Mutating a minibinder against S-adenosylmethionine tRNA ribosyltransferase

The target is S-adenosylmethionine tRNA ribosyltransferase from Bacteroidota.

Target sequence: MQHYEEIATTILSTATHRGAEKSTCPSEIARMLFPDNWRNHMQDVREVATDLHKKGSVVITQKGVPVDVEHMKGPVRIKISKIN

Starting binder: MVDISGMSAKEAKKFLRERPLSGKEAAEAVLEYLRKRRREARGKKKARRKLAREASPLVIIAQRKIPRETGVESEEHRRIAREALEEFMKLLQ

All structures and binding outcomes here are computed predictions, not laboratory measurements.

1. Problem: How does the R48E variant stack up against the starting design, our first reference? Solution: Behind it in predicted binding. On binder helix 3, Arg48 rests against target Ile83 and hydrogen-bonds to the backbone of neighbouring Asn84. Glutamate cannot donate that bond, which may explain why the variant has no reliable placement on the target.

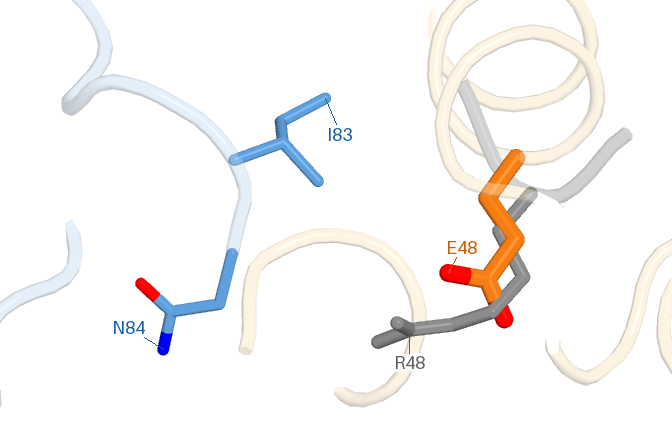
R48E beside target Ile83 and Asn84, with the old side chain gray, the new one orange and target residues blue. Dashes in these pictures mark polar contacts in a single prediction; the text counts only contacts that most of the models share.

2. Problem: Does Q63F weaken binding? Solution: No, predicted binding looks unaffected, and the reference stays. Gln63 on binder helix 3 contacts target Glu5 and hydrogen-bonds to target Thr9. Phenylalanine keeps only the Glu5 contact, so that hydrogen bond seems dispensable here.

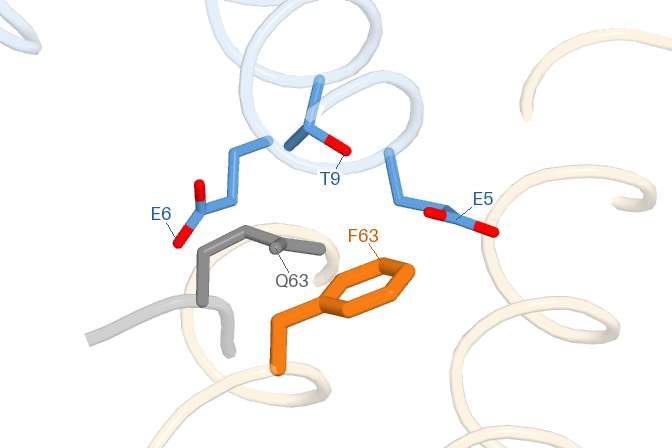
Q63F with target Glu5, Glu6 and Thr9.

3. Problem: Will P57F let the binder engage the target more strongly? Solution: No, about as strongly by prediction, so it is not kept. At this helix 3 position, proline and phenylalanine both merely graze target Ser13. The larger ring apparently finds little extra surface to cover.

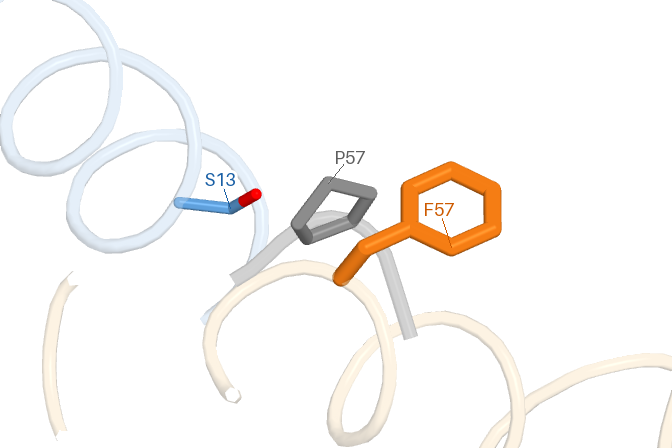
P57F with target Ser13.

4. Problem: Imagine a binder differing from the reference only by L92F. How would its affinity compare? Solution: Predicted affinity is comparable, and leucine stays. On binder helix 4, Leu92 lies against target Ile80 and Ile83; phenylalanine also reaches target Leu12 and Ser57. Losses elsewhere, including binder Ile60's contact with target Ser13, may offset the gains.

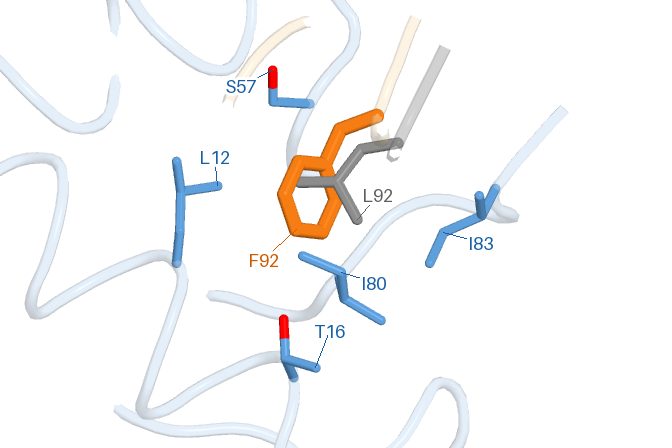
L92F with target Leu12, Ser57, Ile80 and Ile83.

5. Problem: Is the R49K variant a stronger binder? Solution: No, it is predicted to be weaker. Arg49 on binder helix 3 leans on target Ile83, whereas lysine yields no dependable complex. Both are positive, so arginine's reach or flat guanidinium group may matter more than charge.

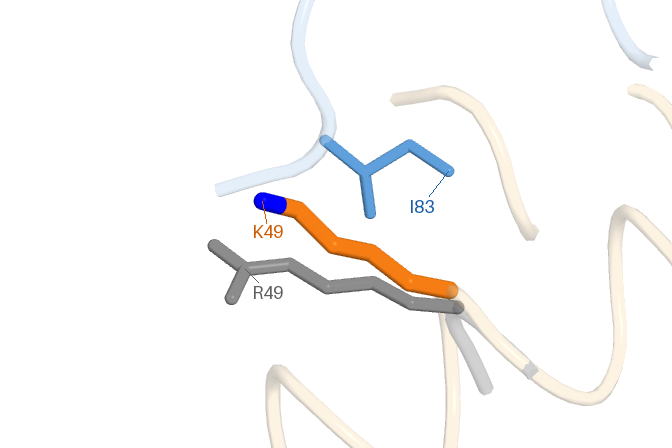
R49K with target Ile83.

6. Problem: For binding, is S56T an improvement or a regression? Solution: A predicted regression. Ser56 on binder helix 3 nestles against target Ser13 and Thr16, its backbone hydrogen-bonding to the former. With threonine, the binder's placement becomes uncertain; perhaps the added methyl crowds this close approach.

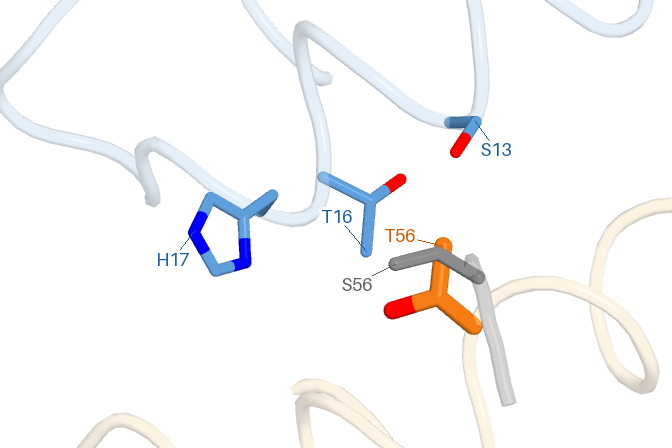
S56T with target Ser13, Thr16 and His17.

7. Problem: How does a variant with S56N, I60Y and R78T stack up against the reference? Solution: Behind it in modelled binding, with no trustworthy pose. In the reference, binder Ser56 and Ile60 both meet target Ser13, while Arg78 on binder helix 4 has no steady partner. Enlarging two interface residues may spoil the fit, but no single mutation can be blamed.

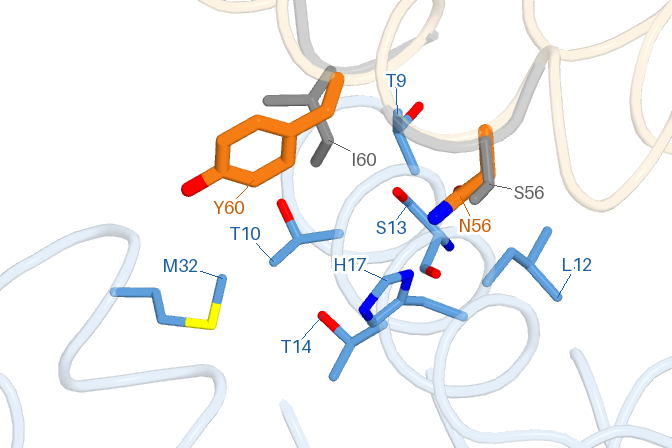
I60Y and S56N laid onto the earlier pose, with target Thr9, Ser13, His17 and Met32.

8. Problem: Do L34I, P57F and H77L together weaken binding? Solution: No, they are predicted to strengthen it, and all three enter the reference. The pose shifts: binder Phe57 now lies against target His17, as do binder Ser56 and Ile60. Binder positions 34 (helix 2) and 77 (helix 4) lack steady target contacts before and after. An aromatic ring suits histidine, but P57F alone is neutral in round 3, so the gain seems to need at least one companion mutation.

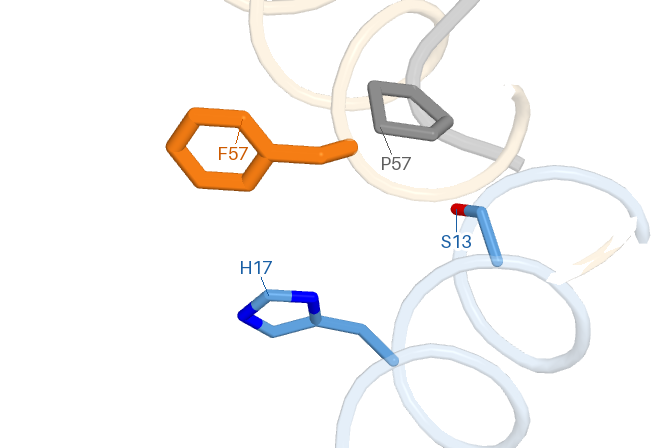
P57F with target Ser13 and His17.

9. Problem: Will F88L let the binder engage the target more strongly? Solution: Yes, far more strongly by prediction, and it joins the reference. Phe88 on binder helix 4 presses against target Leu12, Ser13 and Thr16; leucine only brushes the first two. Meanwhile, binder Ala81 gains a backbone hydrogen bond to target Thr9, and binder Leu85 reaches target Leu12. Less bulk may let the helix seat better.

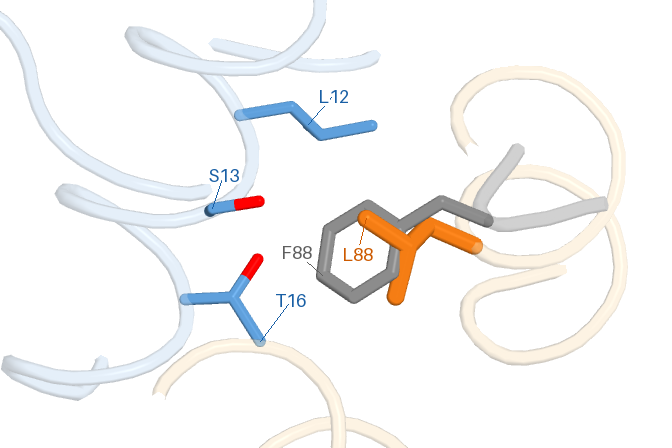
F88L with target Leu12, Ser13 and Thr16.

10. Problem: Imagine the reference changed only by A84G, L88T and M89Q. How would its affinity compare? Solution: Computed affinity is far lower. On binder helix 4, Gly84 loses a light touch on target Thr9, Thr88 grazes target Thr16 instead of Leu12 and Ser13, and Gln89 settles against target Leu12. Binder Ala81 loses its hydrogen bond. Glycine and threonine favor helices less than the residues they replace, a possible cause, though the three effects are not separated.

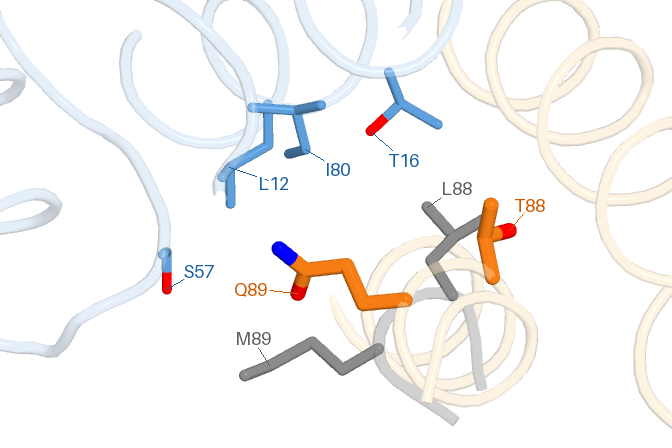
M89Q and L88T, the old binder laid onto the new pose, with target Leu12, Thr16, Ser57 and Ile80.

11. Problem: Is the variant with I60N, L85Y and L92Y a stronger binder? Solution: No, it is modelled as weaker. In a shifted pose, binder position 60 trades target Ser13, His17 and Met32 for hydrogen bonds to Thr9 and Thr10. Binder Tyr85 leaves target Leu12 and adds Tyr4, Glu5 and Thr9, while binder Tyr92 swaps target Ile83 for Ser57. The new contacts apparently fail to repay the lost packing.

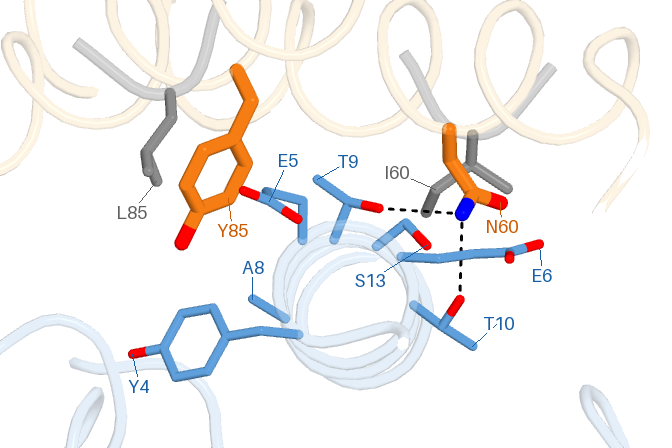
L85Y and I60N, the old binder laid onto the new pose, with target Tyr4, Glu5, Thr9 and Thr10.

12. Problem: Is A52T an improvement or a regression in binding? Solution: A large predicted regression. Ala52 on binder helix 3 skims target Thr16, and threonine skims target Ile83 as well. No contact is lost, so the contacts do not explain the drop.

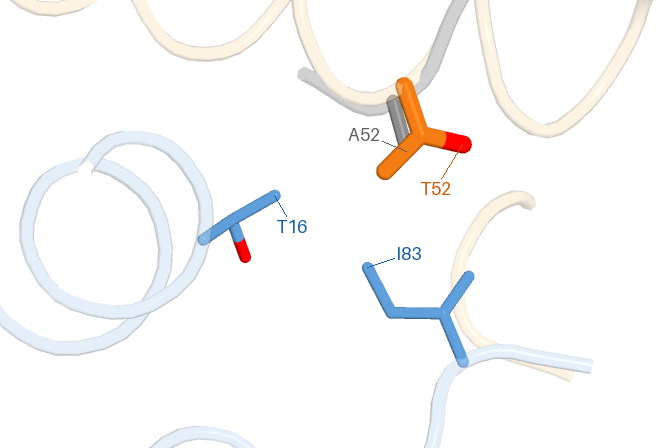
A52T with target Thr16 and Ile83.

13. Problem: How does A81M stack up against the reference? Solution: Far behind it in predicted binding. Ala81 on binder helix 4 fits against target Glu5 and Glu6, with a backbone hydrogen bond to Thr9. Methionine retains only a glancing contact with that threonine, suggesting too little room for a long side chain.

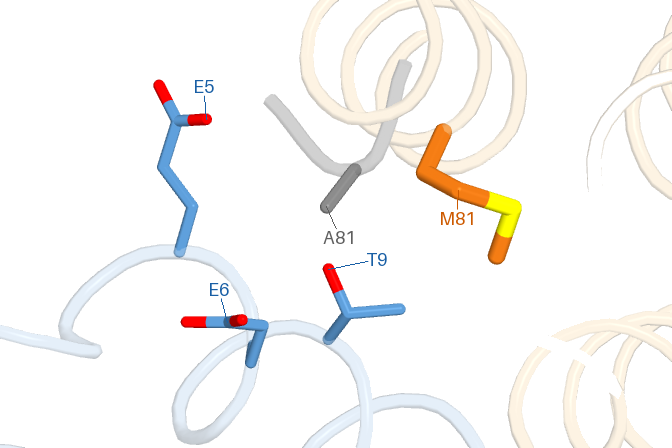
A81M with target Glu5, Glu6 and Thr9.

14. Problem: Does R53E weaken binding? Solution: Yes, it is predicted to. Arg53 on binder helix 3 lightly touches target Thr16, His17 and Gly19; glutamate still brushes the first two. These faint contacts explain little, though a negative charge may be unwelcome near the end of this target helix, where backbone carbonyls point outward.

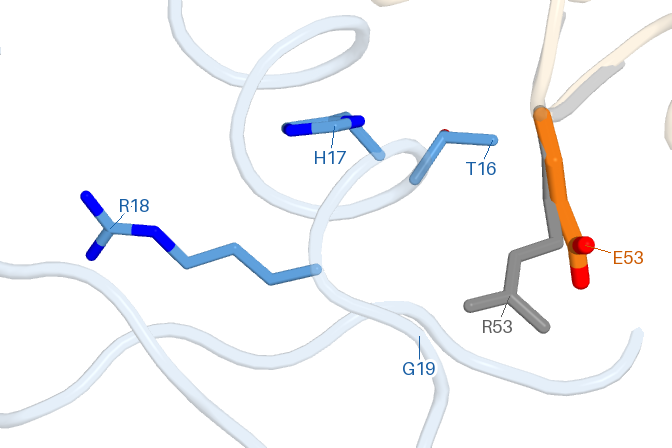
R53E with target Thr16, His17, Arg18 and Gly19.

15. Problem: Will I60K let the binder engage the target more strongly? Solution: No, far less strongly by prediction. Ile60 on binder helix 3 spans target Ser13, His17 and Met32, while lysine keeps only Ser13. A flexible, charged side chain probably fills this patch poorly compared with a compact hydrophobic one.

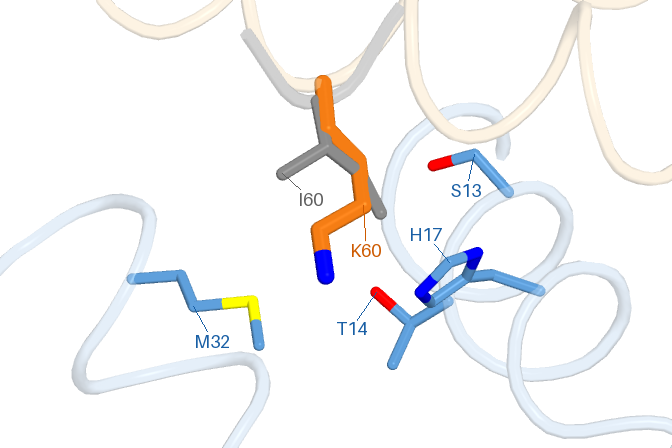
I60K with target Ser13, His17 and Met32.

16. Problem: Imagine a binder differing from the reference only by P67L. How would its affinity compare? Solution: Predicted affinity is far higher, making this the reference. Pro67 on binder helix 3 has no steady partner, but leucine meets target Leu33. In the adjoining binder loop, Val72 gains contacts with target His3 and Phe34, and binder Glu73 hydrogen-bonds to that histidine. Both hydrophobic pairing and release from proline's backbone constraint may contribute.

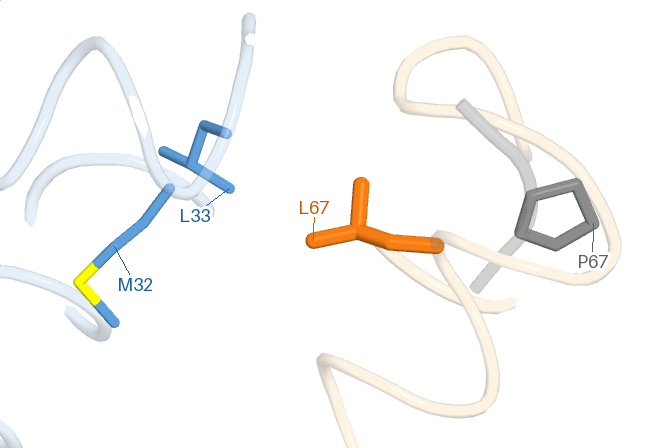
P67L with target Met32 and Leu33.

17. Problem: Is the V72I variant a stronger binder? Solution: No, it is expected to bind about as well, so valine stays. In the binder loop, isoleucine keeps target His3 and Phe34 and adds Glu6 and Leu33. Valine may already supply the packing that matters.

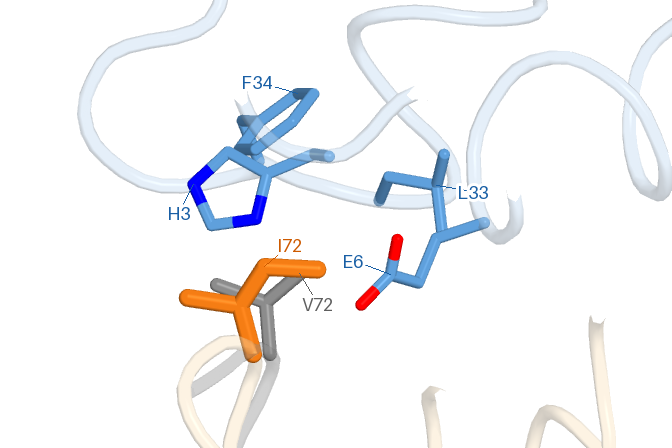
V72I with target His3, Glu6, Leu33 and Phe34.

The best design comes from round 16. It carries L34I, P57F, P67L, H77L and F88L, has a confidently modelled interface, and is predicted to bind far better than the start.

Final binder: MVDISGMSAKEAKKFLRERPLSGKEAAEAVLEYIRKRRREARGKKKARRKLAREASFLVIIAQRKILRETGVESEELRRIAREALEELMKLLQ

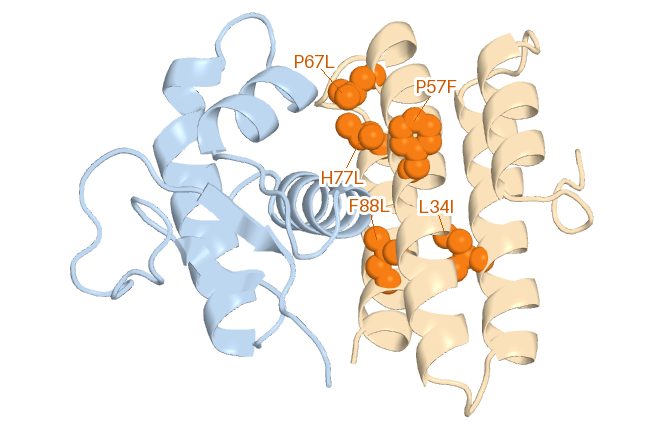
The final complex, with the target pale blue, the binder pale orange and side chains changed from the start as orange spheres.

The predictions favor a binder that lays two helices along the target helix running from Tyr4 to Arg18. On binder helix 3, they favor small Ser56, aromatic Phe57 (kept as part of a combination) and hydrophobic Ile60 around target Ser13 and His17. Binder Leu67 and a branched hydrophobic residue at 72 extend the interface to target Leu33 and Phe34. On binder helix 4, they favor tiny Ala81 and leucine over phenylalanine at 88, with nonpolar Leu85, Met89 and Leu92 covering target Ala8, Thr9 and Leu12.

In the binder, the predictions argue against threonine at 52 or 56, a long side chain at 81, lysine at 49 or 60, and glutamate in place of Arg48 or Arg53. They appear to reward close fit over bulk, since the added contacts of L92F and V72I leave predicted binding roughly unchanged.